Designing a nanobody against a DUF2958 domain-containing protein

This site on a DUF2958 domain-containing protein from Coriobacteriia poses a problem of mixed chemistry. Aromatic and aliphatic side chains on loops and strands lie alongside a helix rich in small alanines, with glutamates among them. A binder has to cover nonpolar surfaces of quite different shapes without burying polar groups that lack partners.

Target sequence: MPSGPMDEGSEEMQKLVTKAIEGKAPALYETDIEGRDPFEAVAVAHYFSVFNGWDWYMTEYDPASRMAYGFVNGLEGEFGYFSIAEFEQANKAAGFELIERDAYWRPRRLSDIDRIG

Starting nanobody sequence: QVQLQESGGGLVQAGGSLRLSCAASGNTDSIELMGWYRQAPGKERELVASIARSGYIIYADSVKGRFTISRDNAKNTVYLQMNSLKPEDTAVYYCAALGDWGEIFRGGRLADGFYWGQGTQVTVSS

Folding the sequences together gives this model.
């Protein structure tokens, strides 16, 4: 999906969670394995904003609540929850894709992401 | 709490120019984006231009090459230079600011971070 301003009808904005992502994403808490480095979790999706330089790496997702968990690389890097519904609301309010899904993302471990570190 | 005050609207002949200003006051350190939206009678509000604190800019396709957005961070003011105005540019122009929007990832709601001015009328006559 192209990024940038959209005409009227914000329903045409990029889907932030595709069926492929839903099929790949572990449920909430599934990557919390005792004794394992949390950076070994696989980021199944990547979201970003060119407006503030933040990145969100999804390692878990719950389709019912639309909550994600993963690594957020903002002012500081930290693990946390983020709401896909809130991303969608932000894009609708802005009238453009303030937060974008990285359409070329291939799943990889957090430890393999150069920007994290 | 952020307040936005627009100025610079008015009546202008087609082909003319106007410069809009929007001054932000209050908790301006939290503002990450500022921009301009417009709403013509009977139409939905649409993006015109937006500028991030970093200087990253987006324009609507309908205004590219004619409008220029700029920002004076020291004055917390955003400007919209509108050249080559057309009758279809007639609308109420609203300044908008988005503050503290990274906070939604710490449990905040982004919708609460949008602030809007009261609008300034731009009328382009043929």
């Amino acid at each position: 999906m192209p990024s940038g301003p959209m005409d009227e009808g914000s329903e045409e904005m990029q889907k932030l969670v595709t069926k492929a992502i839903e099929g790949k994403a572990p449920a909430l808490y599934e990557t919390d394995i005792e004794g394992r480095d949390p950076f070994e979790a696989v980021a199944v999706a990547h979201y970003f904003s060119v407006f503030n330089g933040w990145d969100w790496y999804m390692t878990e997702y719950d389709p019912a609540s639309r909550m994600a968990y993963g690594f957020v690389n903002g002012l500081e890097g930290e693990f946390g929850y983020f709401s896909i519904a809130e991303f969608e609301q932000a894009n609708k309010a802005a009238g453009f894709e303030l937060i974008e899904r990285d359409a070329y993302w291939r799943p990889r471990r957090l430890s393999d992401i150069d920007r994290i570190g | 709490q952020v307040q936005l005050q627009e100025s610079g609207g008015g009546l202008v002949q087609a082909g003319g120019s106007l410069r809009l200003s929007c001054a932000a006051s209050g908790n301006t350190d939290s503002i990450e984006l500022m921009g301009w939206y417009r709403q013509a009678p009977g139409k939905e509000r649409e993006l015109v231009a937006s500028i991030a604190r970093s200087g990253y800019i987006i324009y609507a396709d309908s205004v590219k090459g004619r409008f220029t957005i700029s920002r004076d961070n020291a004055k917390n003011t955003v400007y919209l230079q509108m050249n080559s105005l057309k009758p279809e540019d007639t609308a109420v122009y609203y300044c908008a600011a988005l503050g503290d929007w990274g906070e939604i990832f710490r449990g905040g709601r982004l919708a609460d971070g949008f602030y809007w001015g009261q609008g300034t009328q731009v009328t382009v006559s043929s």

All structures and binding outcomes here are computed, not measured. Residues are numbered sequentially along each chain, without an antibody numbering scheme. Every change is in the nanobody, and each variant is compared with its parent, the best design so far. Changes carry forward only when a variant becomes the parent.

Tyr59Lys + Phe114Ala is predicted to weaken binding greatly. In the parent, Tyr59 in CDR2 has no steady partner, while Phe114 in CDR3 lies against the target's helical Ala93 and Ala94. The variant cannot be placed reliably. Losing the ring that covers those alanines is a plausible cause, though the lysine may contribute.

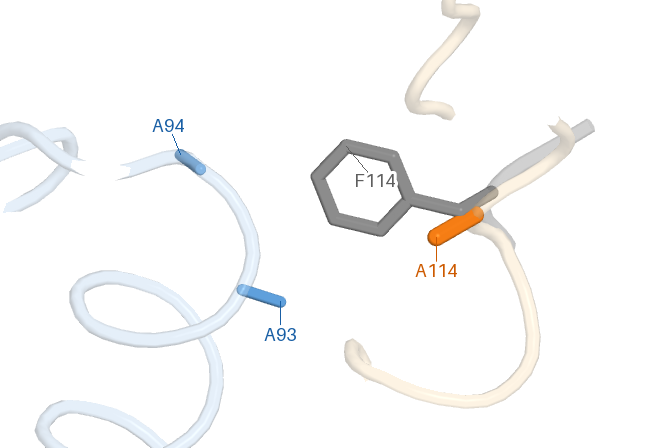
Phe114Ala beside target Ala93 and Ala94, with the old side chain gray, the new one orange and target residues blue. Here and below, any dashes link polar atoms that lie close in one sampled model; only those that persist from model to model count as bonds in the text.

Ile104Arg + Phe114Leu is less likely to bind, by the model. Ile104 in CDR3 only grazes target Glu86, and no dependable structure shows whether arginine could pair with that acid. Leucine is nonpolar but may cover the alanines less well than a flat ring. The two effects cannot be separated.

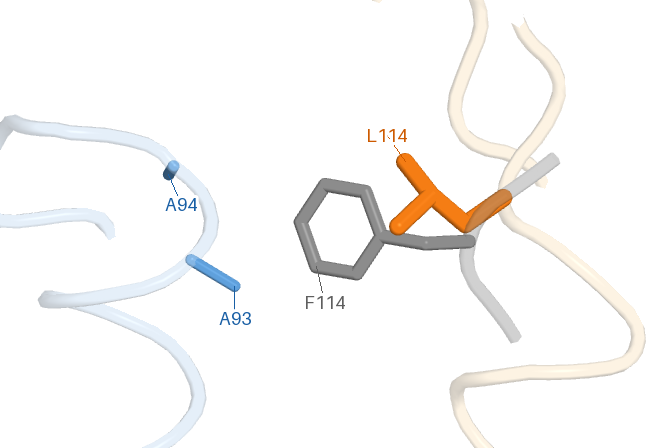
Phe114Leu beside target Ala93 and Ala94.

Ile58Leu + Leu110Phe is predicted to be harmless, with no clear gain. Leu58 in CDR2 keeps isoleucine's contacts with target Phe51 and Phe96. In CDR3, Phe110 retains target Ala90, reaches Ala93 and Leu98, and hydrogen bonds through its backbone to Glu86. Meanwhile the nanobody's own Leu98 loses touch with target Leu98, which may offset those additions.

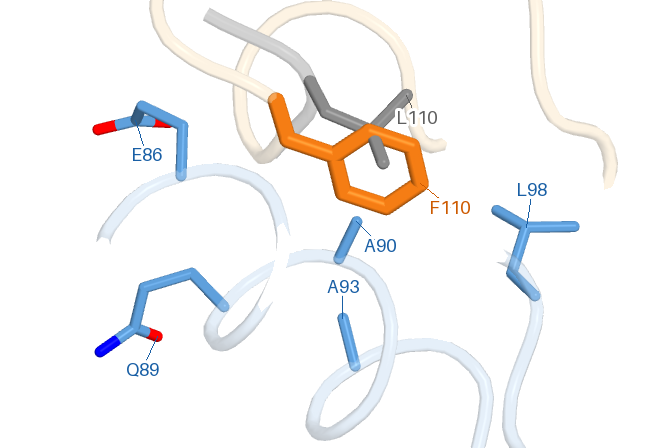
Leu110Phe among target Glu86, Ala90, Ala93 and Leu98.

Ser50Ile + Tyr56Val leaves predicted binding about the same. Both positions are in CDR2. Ile50 meets target Phe96 as serine did, while Val56 keeps target Phe51 but gives up Val50. A ring at position 56 therefore seems dispensable, at least alongside Ile50.

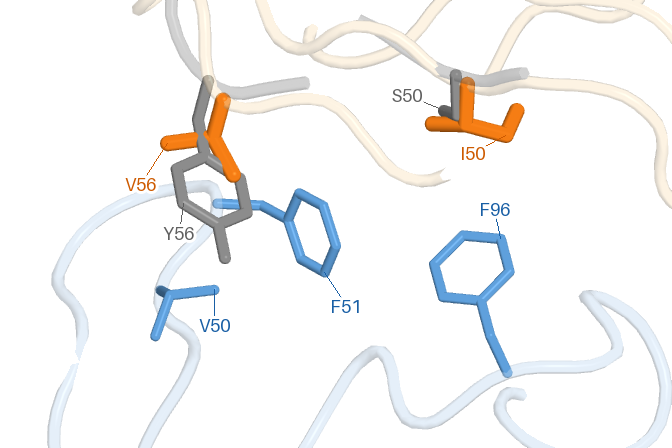
Tyr56Val and Ser50Ile near target Val50, Phe51 and Phe96.

Tyr56Gly is predicted to diminish binding. The side chain that rested on target Val50 and Phe51 is gone, and the model finds no convincing arrangement. This nonpolar loop probably needs some cover, and glycine may also make CDR2 too flexible.

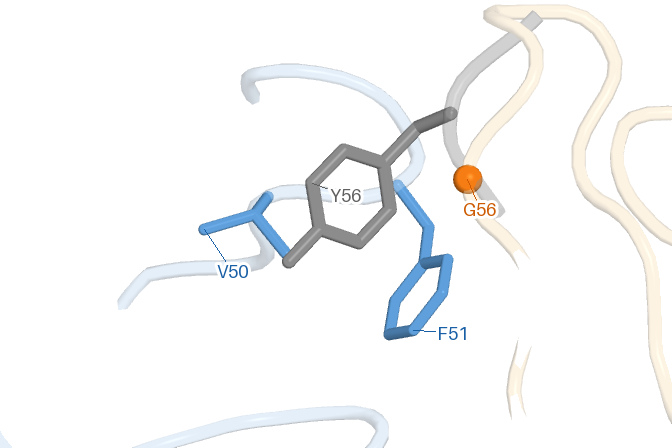
Tyr56Gly beside target Val50 and Phe51.

Leu33Met is predicted to be harmful. The parent's leucine, in CDR1, touches target Phe51, but the variant's placement is uncertain. Since methionine is also nonpolar, hydrophobicity alone does not seem to determine what suits this position.

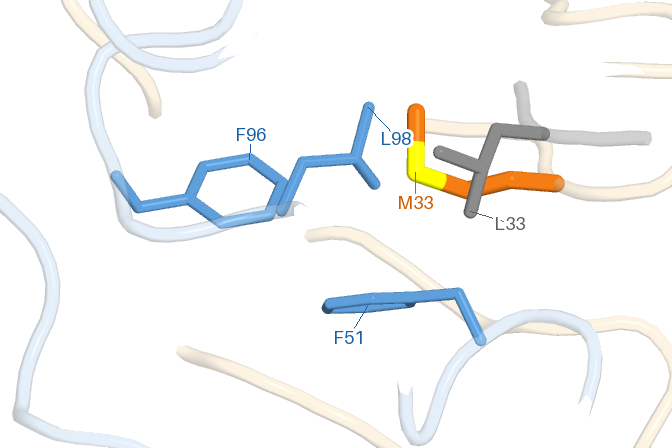
Leu33Met near target Phe51, Phe96 and Leu98.

Ser54Asn + Ile58Val is predicted to strengthen binding and becomes the parent. Ser54 in CDR2 hardly reached target Phe51, whereas Asn54 hydrogen bonds to the backbone of target Val50 and Phe51. Val58 preserves the contacts with target Phe51 and Phe96, although the Leu98 residues of the two chains separate. The new hydrogen bonds are the likeliest explanation, since even a greasy loop has polar backbone groups, but neither change is tested alone.

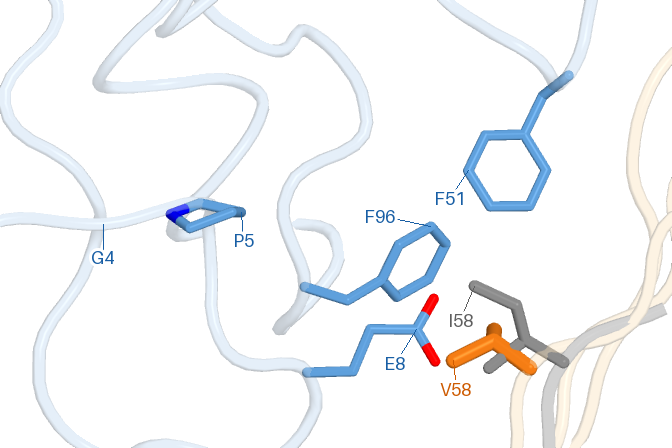
Ile58Val near target Pro5, Glu8, Phe51 and Phe96.

With Tyr56Trp + Arg109Tyr, binding is predicted to weaken. Trp56 covers the same target residues as tyrosine, Val50 and Phe51. In CDR3, Arg109 had no steady partner, and Tyr109 merely brushes target Glu86. Nanobody Leu110 trades its contact with target Ala90 for a backbone hydrogen bond to Glu86, and the Leu98 pair meets again. These mixed shifts do not clearly explain the decline.

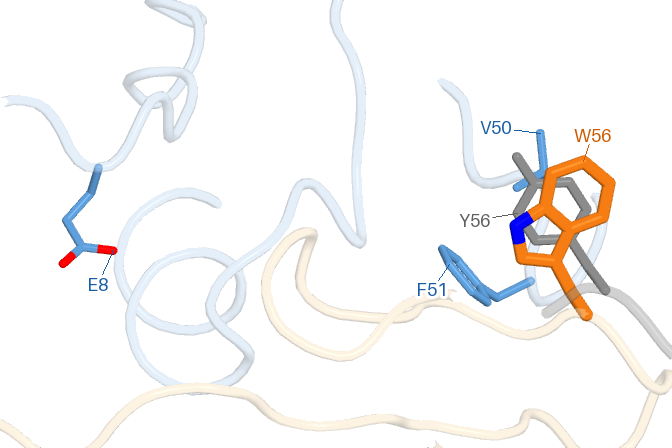
Tyr56Trp near target Glu8, Val50 and Phe51.

Phe105Gln makes the nanobody less likely to bind, by the model. This CDR3 ring sits against target Phe87, Ala90 and Ile99. Glutamine instead lies by target Trp54, Val72 and Glu78, hydrogen bonding to the glutamate. Nanobody Arg106 loses its packing against Trp54 and Glu78, along with its salt bridge to Glu78. Losing that charge pair may outweigh the gains, which include nanobody Ile104 reaching target Phe87.

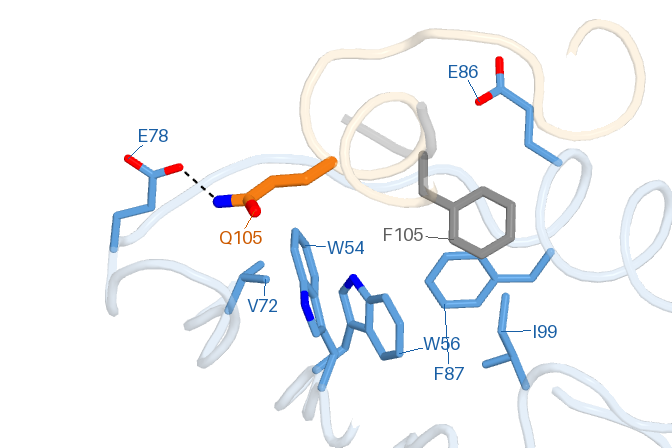
Phe105Gln among target Trp54, Val72, Glu78, Phe87 and Ile99.

Leu33Gln is predicted to boost binding and is carried forward. In the parent, Leu33 only skims target Phe51, Phe96 and Leu98, whereas glutamine settles against Phe51. Its methylene groups may meet the ring while its amide stays hydrated, a combination methionine cannot offer. That reading is tentative, because CDR3 also rearranges: Phe105 leaves target Ala90, and Arg106 loses packing against target Trp54 and Glu78 while keeping its salt bridge.

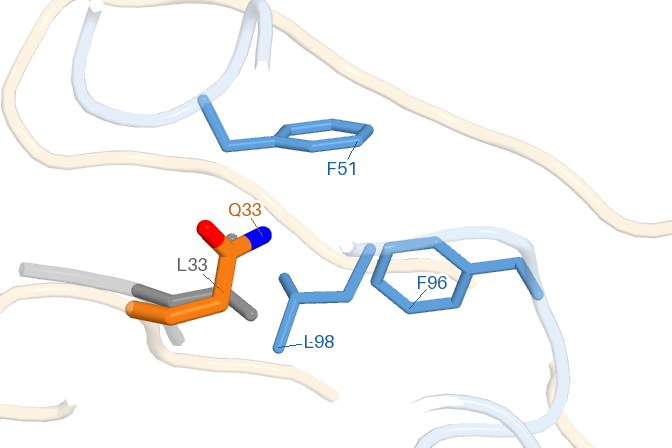
Leu33Gln near target Phe51, Phe96 and Leu98.

Trp101Phe is predicted to weaken binding. The CDR3 tryptophan spans target Ser49, Phe51, Asn52, Trp56, Leu98 and Ile99. Phenylalanine falls short of Trp56 and Ile99. Nanobody Phe105 picks up target Trp56 and Ala90, but this apparently cannot replace the reach of the larger indole ring.

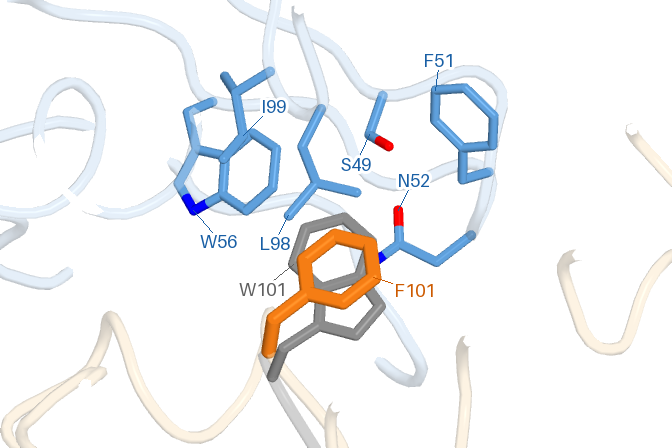
Trp101Phe among target Ser49, Phe51, Asn52, Trp56, Leu98 and Ile99.

For Leu110Ile, the prediction is essentially unchanged binding. Isoleucine keeps target Ala90, adds Gln89 and forms a backbone hydrogen bond to Glu86. Nanobody Phe105 gains target Trp56 and Ala90, while Phe114 slips off target Ala94. Contact along the helix seems to be redistributed with little net benefit.

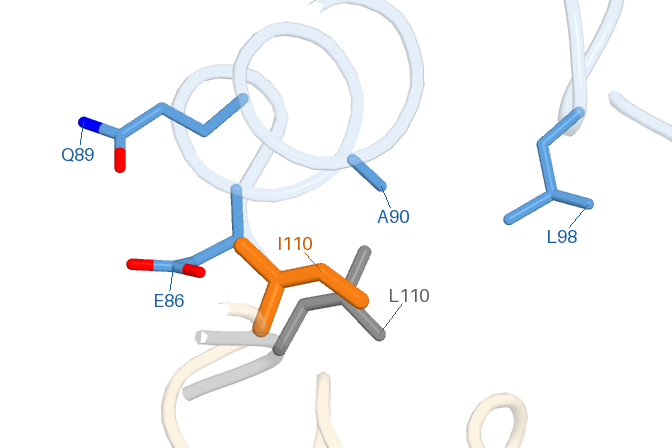
Leu110Ile among target Glu86, Gln89, Ala90 and Leu98.

Gln33Trp + Phe105Tyr is predicted to be very harmful. In the parent, Gln33 touches target Phe51, and Phe105 now rests by target Trp54, Val72 and Glu78. No trustworthy complex emerges for the variant. Tryptophan could crowd Phe51, or tyrosine's hydroxyl could be awkward to accommodate, but neither can be singled out.

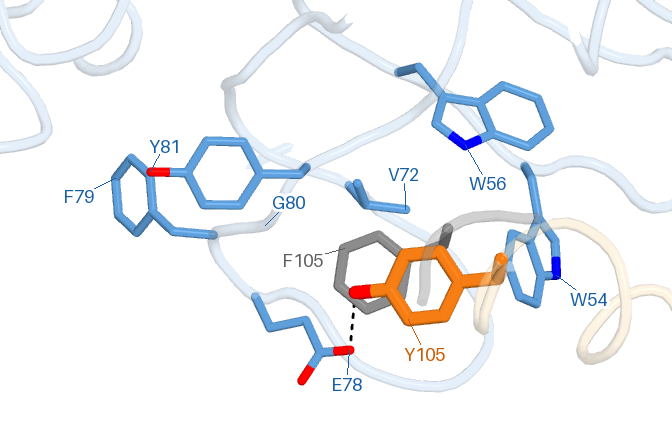
Phe105Tyr near target Trp54, Trp56, Val72, Glu78 and Tyr81.

By the model, Gly102Asn + Phe114Ile is far less likely to bind. Gly102 in CDR3 lightly touches target Trp54, and Phe114 covers target Ala93 and Ala94. The variant has no reliable placement. Glycine may permit a turn that asparagine resists, and branched isoleucine may fit the helix poorly.

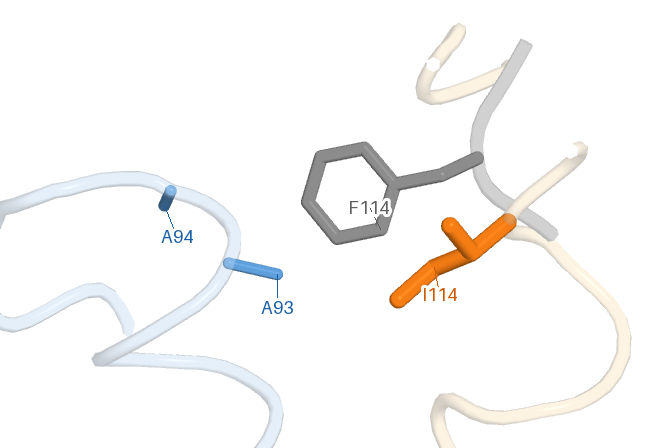
Phe114Ile beside target Ala93 and Ala94.

Glu103Asp is predicted to be neutral. The CDR3 glutamate has no consistent partner in the parent, and aspartate just grazes target Trp54. Keeping the charge at a position with so little contact plausibly alters little.

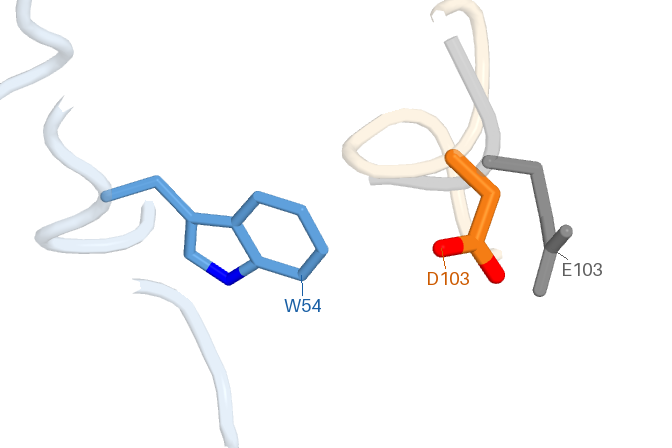
Glu103Asp beside target Trp54.

Ser50Asn is predicted to diminish binding. Asparagine still touches target Phe96 and the Leu98 pair regains contact, but nanobody Phe114 loses target Ala94. Given that isoleucine was tolerated in an earlier pairing, the trouble may be a larger polar group beside the ring more than size itself.

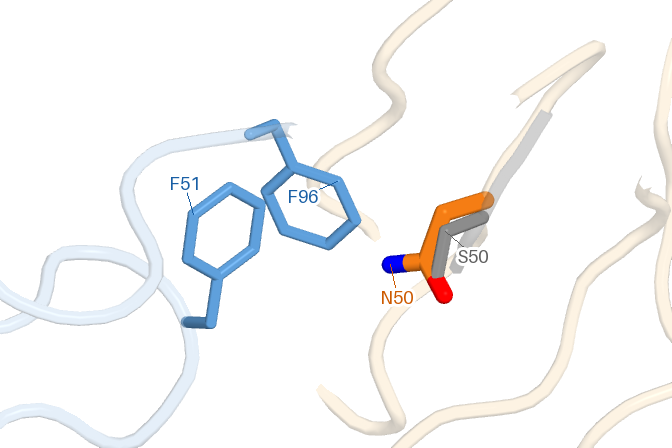
Ser50Asn near target Phe51 and Phe96.

Tyr56Lys + Gly102Pro is predicted to weaken binding sharply. Tyr56 covered target Val50 and Phe51, and Gly102 lay at the edge of target Trp54; the new contacts cannot be assigned with confidence. Lysine brings charge to a nonpolar patch and proline restricts the CDR3 backbone, so either or both could be responsible.

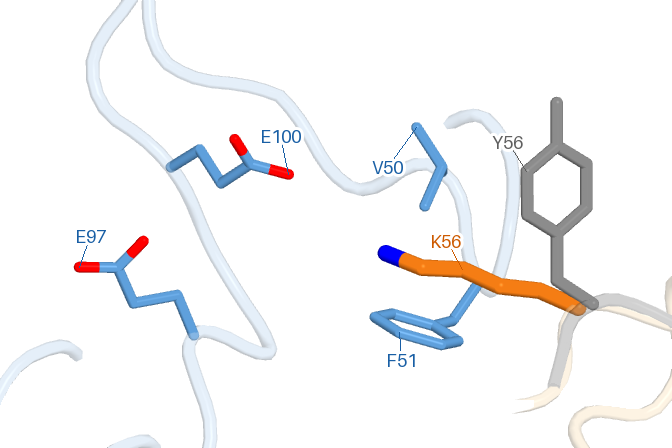
Tyr56Lys, with the variant laid onto the parent's pose, near target Val50, Phe51, Glu97 and Glu100.

Asp100Asn + Phe105Leu is predicted to be helpful and becomes the parent. Position 100 in CDR3 has no steady target contact before or after. The nanobody shifts, and Leu105 meets target Glu86, Phe87 and Ala90, where phenylalanine had faced Trp54, Val72 and Glu78. Nanobody Arg106 again lies against target Trp54 and Glu78, framework Leu47 gains target Gly95, and Phe114 loses target Ala94. Leucine may suit the helix while leaving room for arginine, though removing a negative charge near an acidic target could also help.

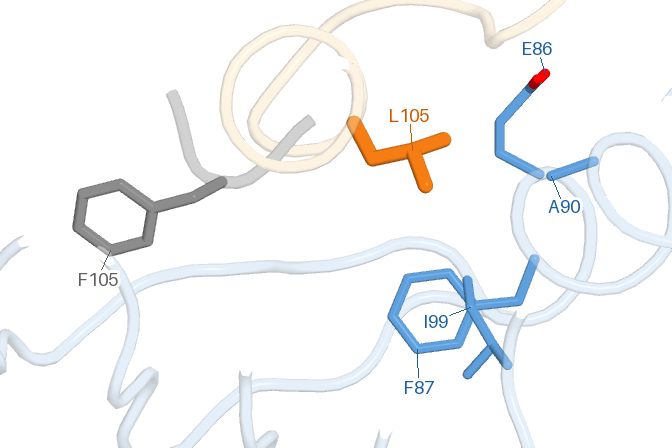
Phe105Leu, with the old nanobody laid onto the new pose, near target Glu86, Phe87, Ala90 and Ile99.

The best design overall carries Leu33Gln + Ser54Asn + Ile58Val + Asp100Asn + Phe105Leu. By the model it is far more likely to bind than the starting nanobody, and its interface is predicted with confidence.

Final sequence: QVQLQESGGGLVQAGGSLRLSCAASGNTDSIEQMGWYRQAPGKERELVASIARNGYIVYADSVKGRFTISRDNAKNTVYLQMNSLKPEDTAVYYCAALGNWGEILRGGRLADGFYWGQGTQVTVSS

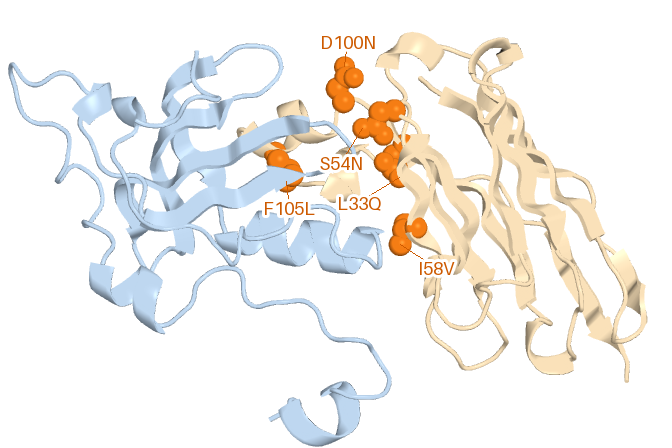
The whole final complex, with the target pale blue, the nanobody pale orange and side chains that differ from the start as orange spheres.

The predictions favor a binder that surrounds the target's Val50, Phe51 and Phe96 while satisfying nearby backbone groups. On the nanobody, that means Gln33 against Phe51, a hydrogen-bonding amide at 54, tyrosine or perhaps a smaller nonpolar residue at 56, and an aliphatic residue at 58. In CDR3, they favor the full reach of Trp101 and a positive Arg106 paired with target Glu78. The target's helix is covered by nonpolar side chains at nanobody positions 105 and 110 and by Phe114, while framework Tyr37 hydrogen bonds to the backbone of target Ala94.

The predictions argue against methionine at nanobody position 33, asparagine at 50, glycine at 56, a smaller ring at 101 and glutamine at 105. Replacing Phe114 or Gly102 also looks risky, although that evidence comes only from paired changes. Added contacts alone do not ensure better predicted binding, so each change is best judged together with what its neighbors lose.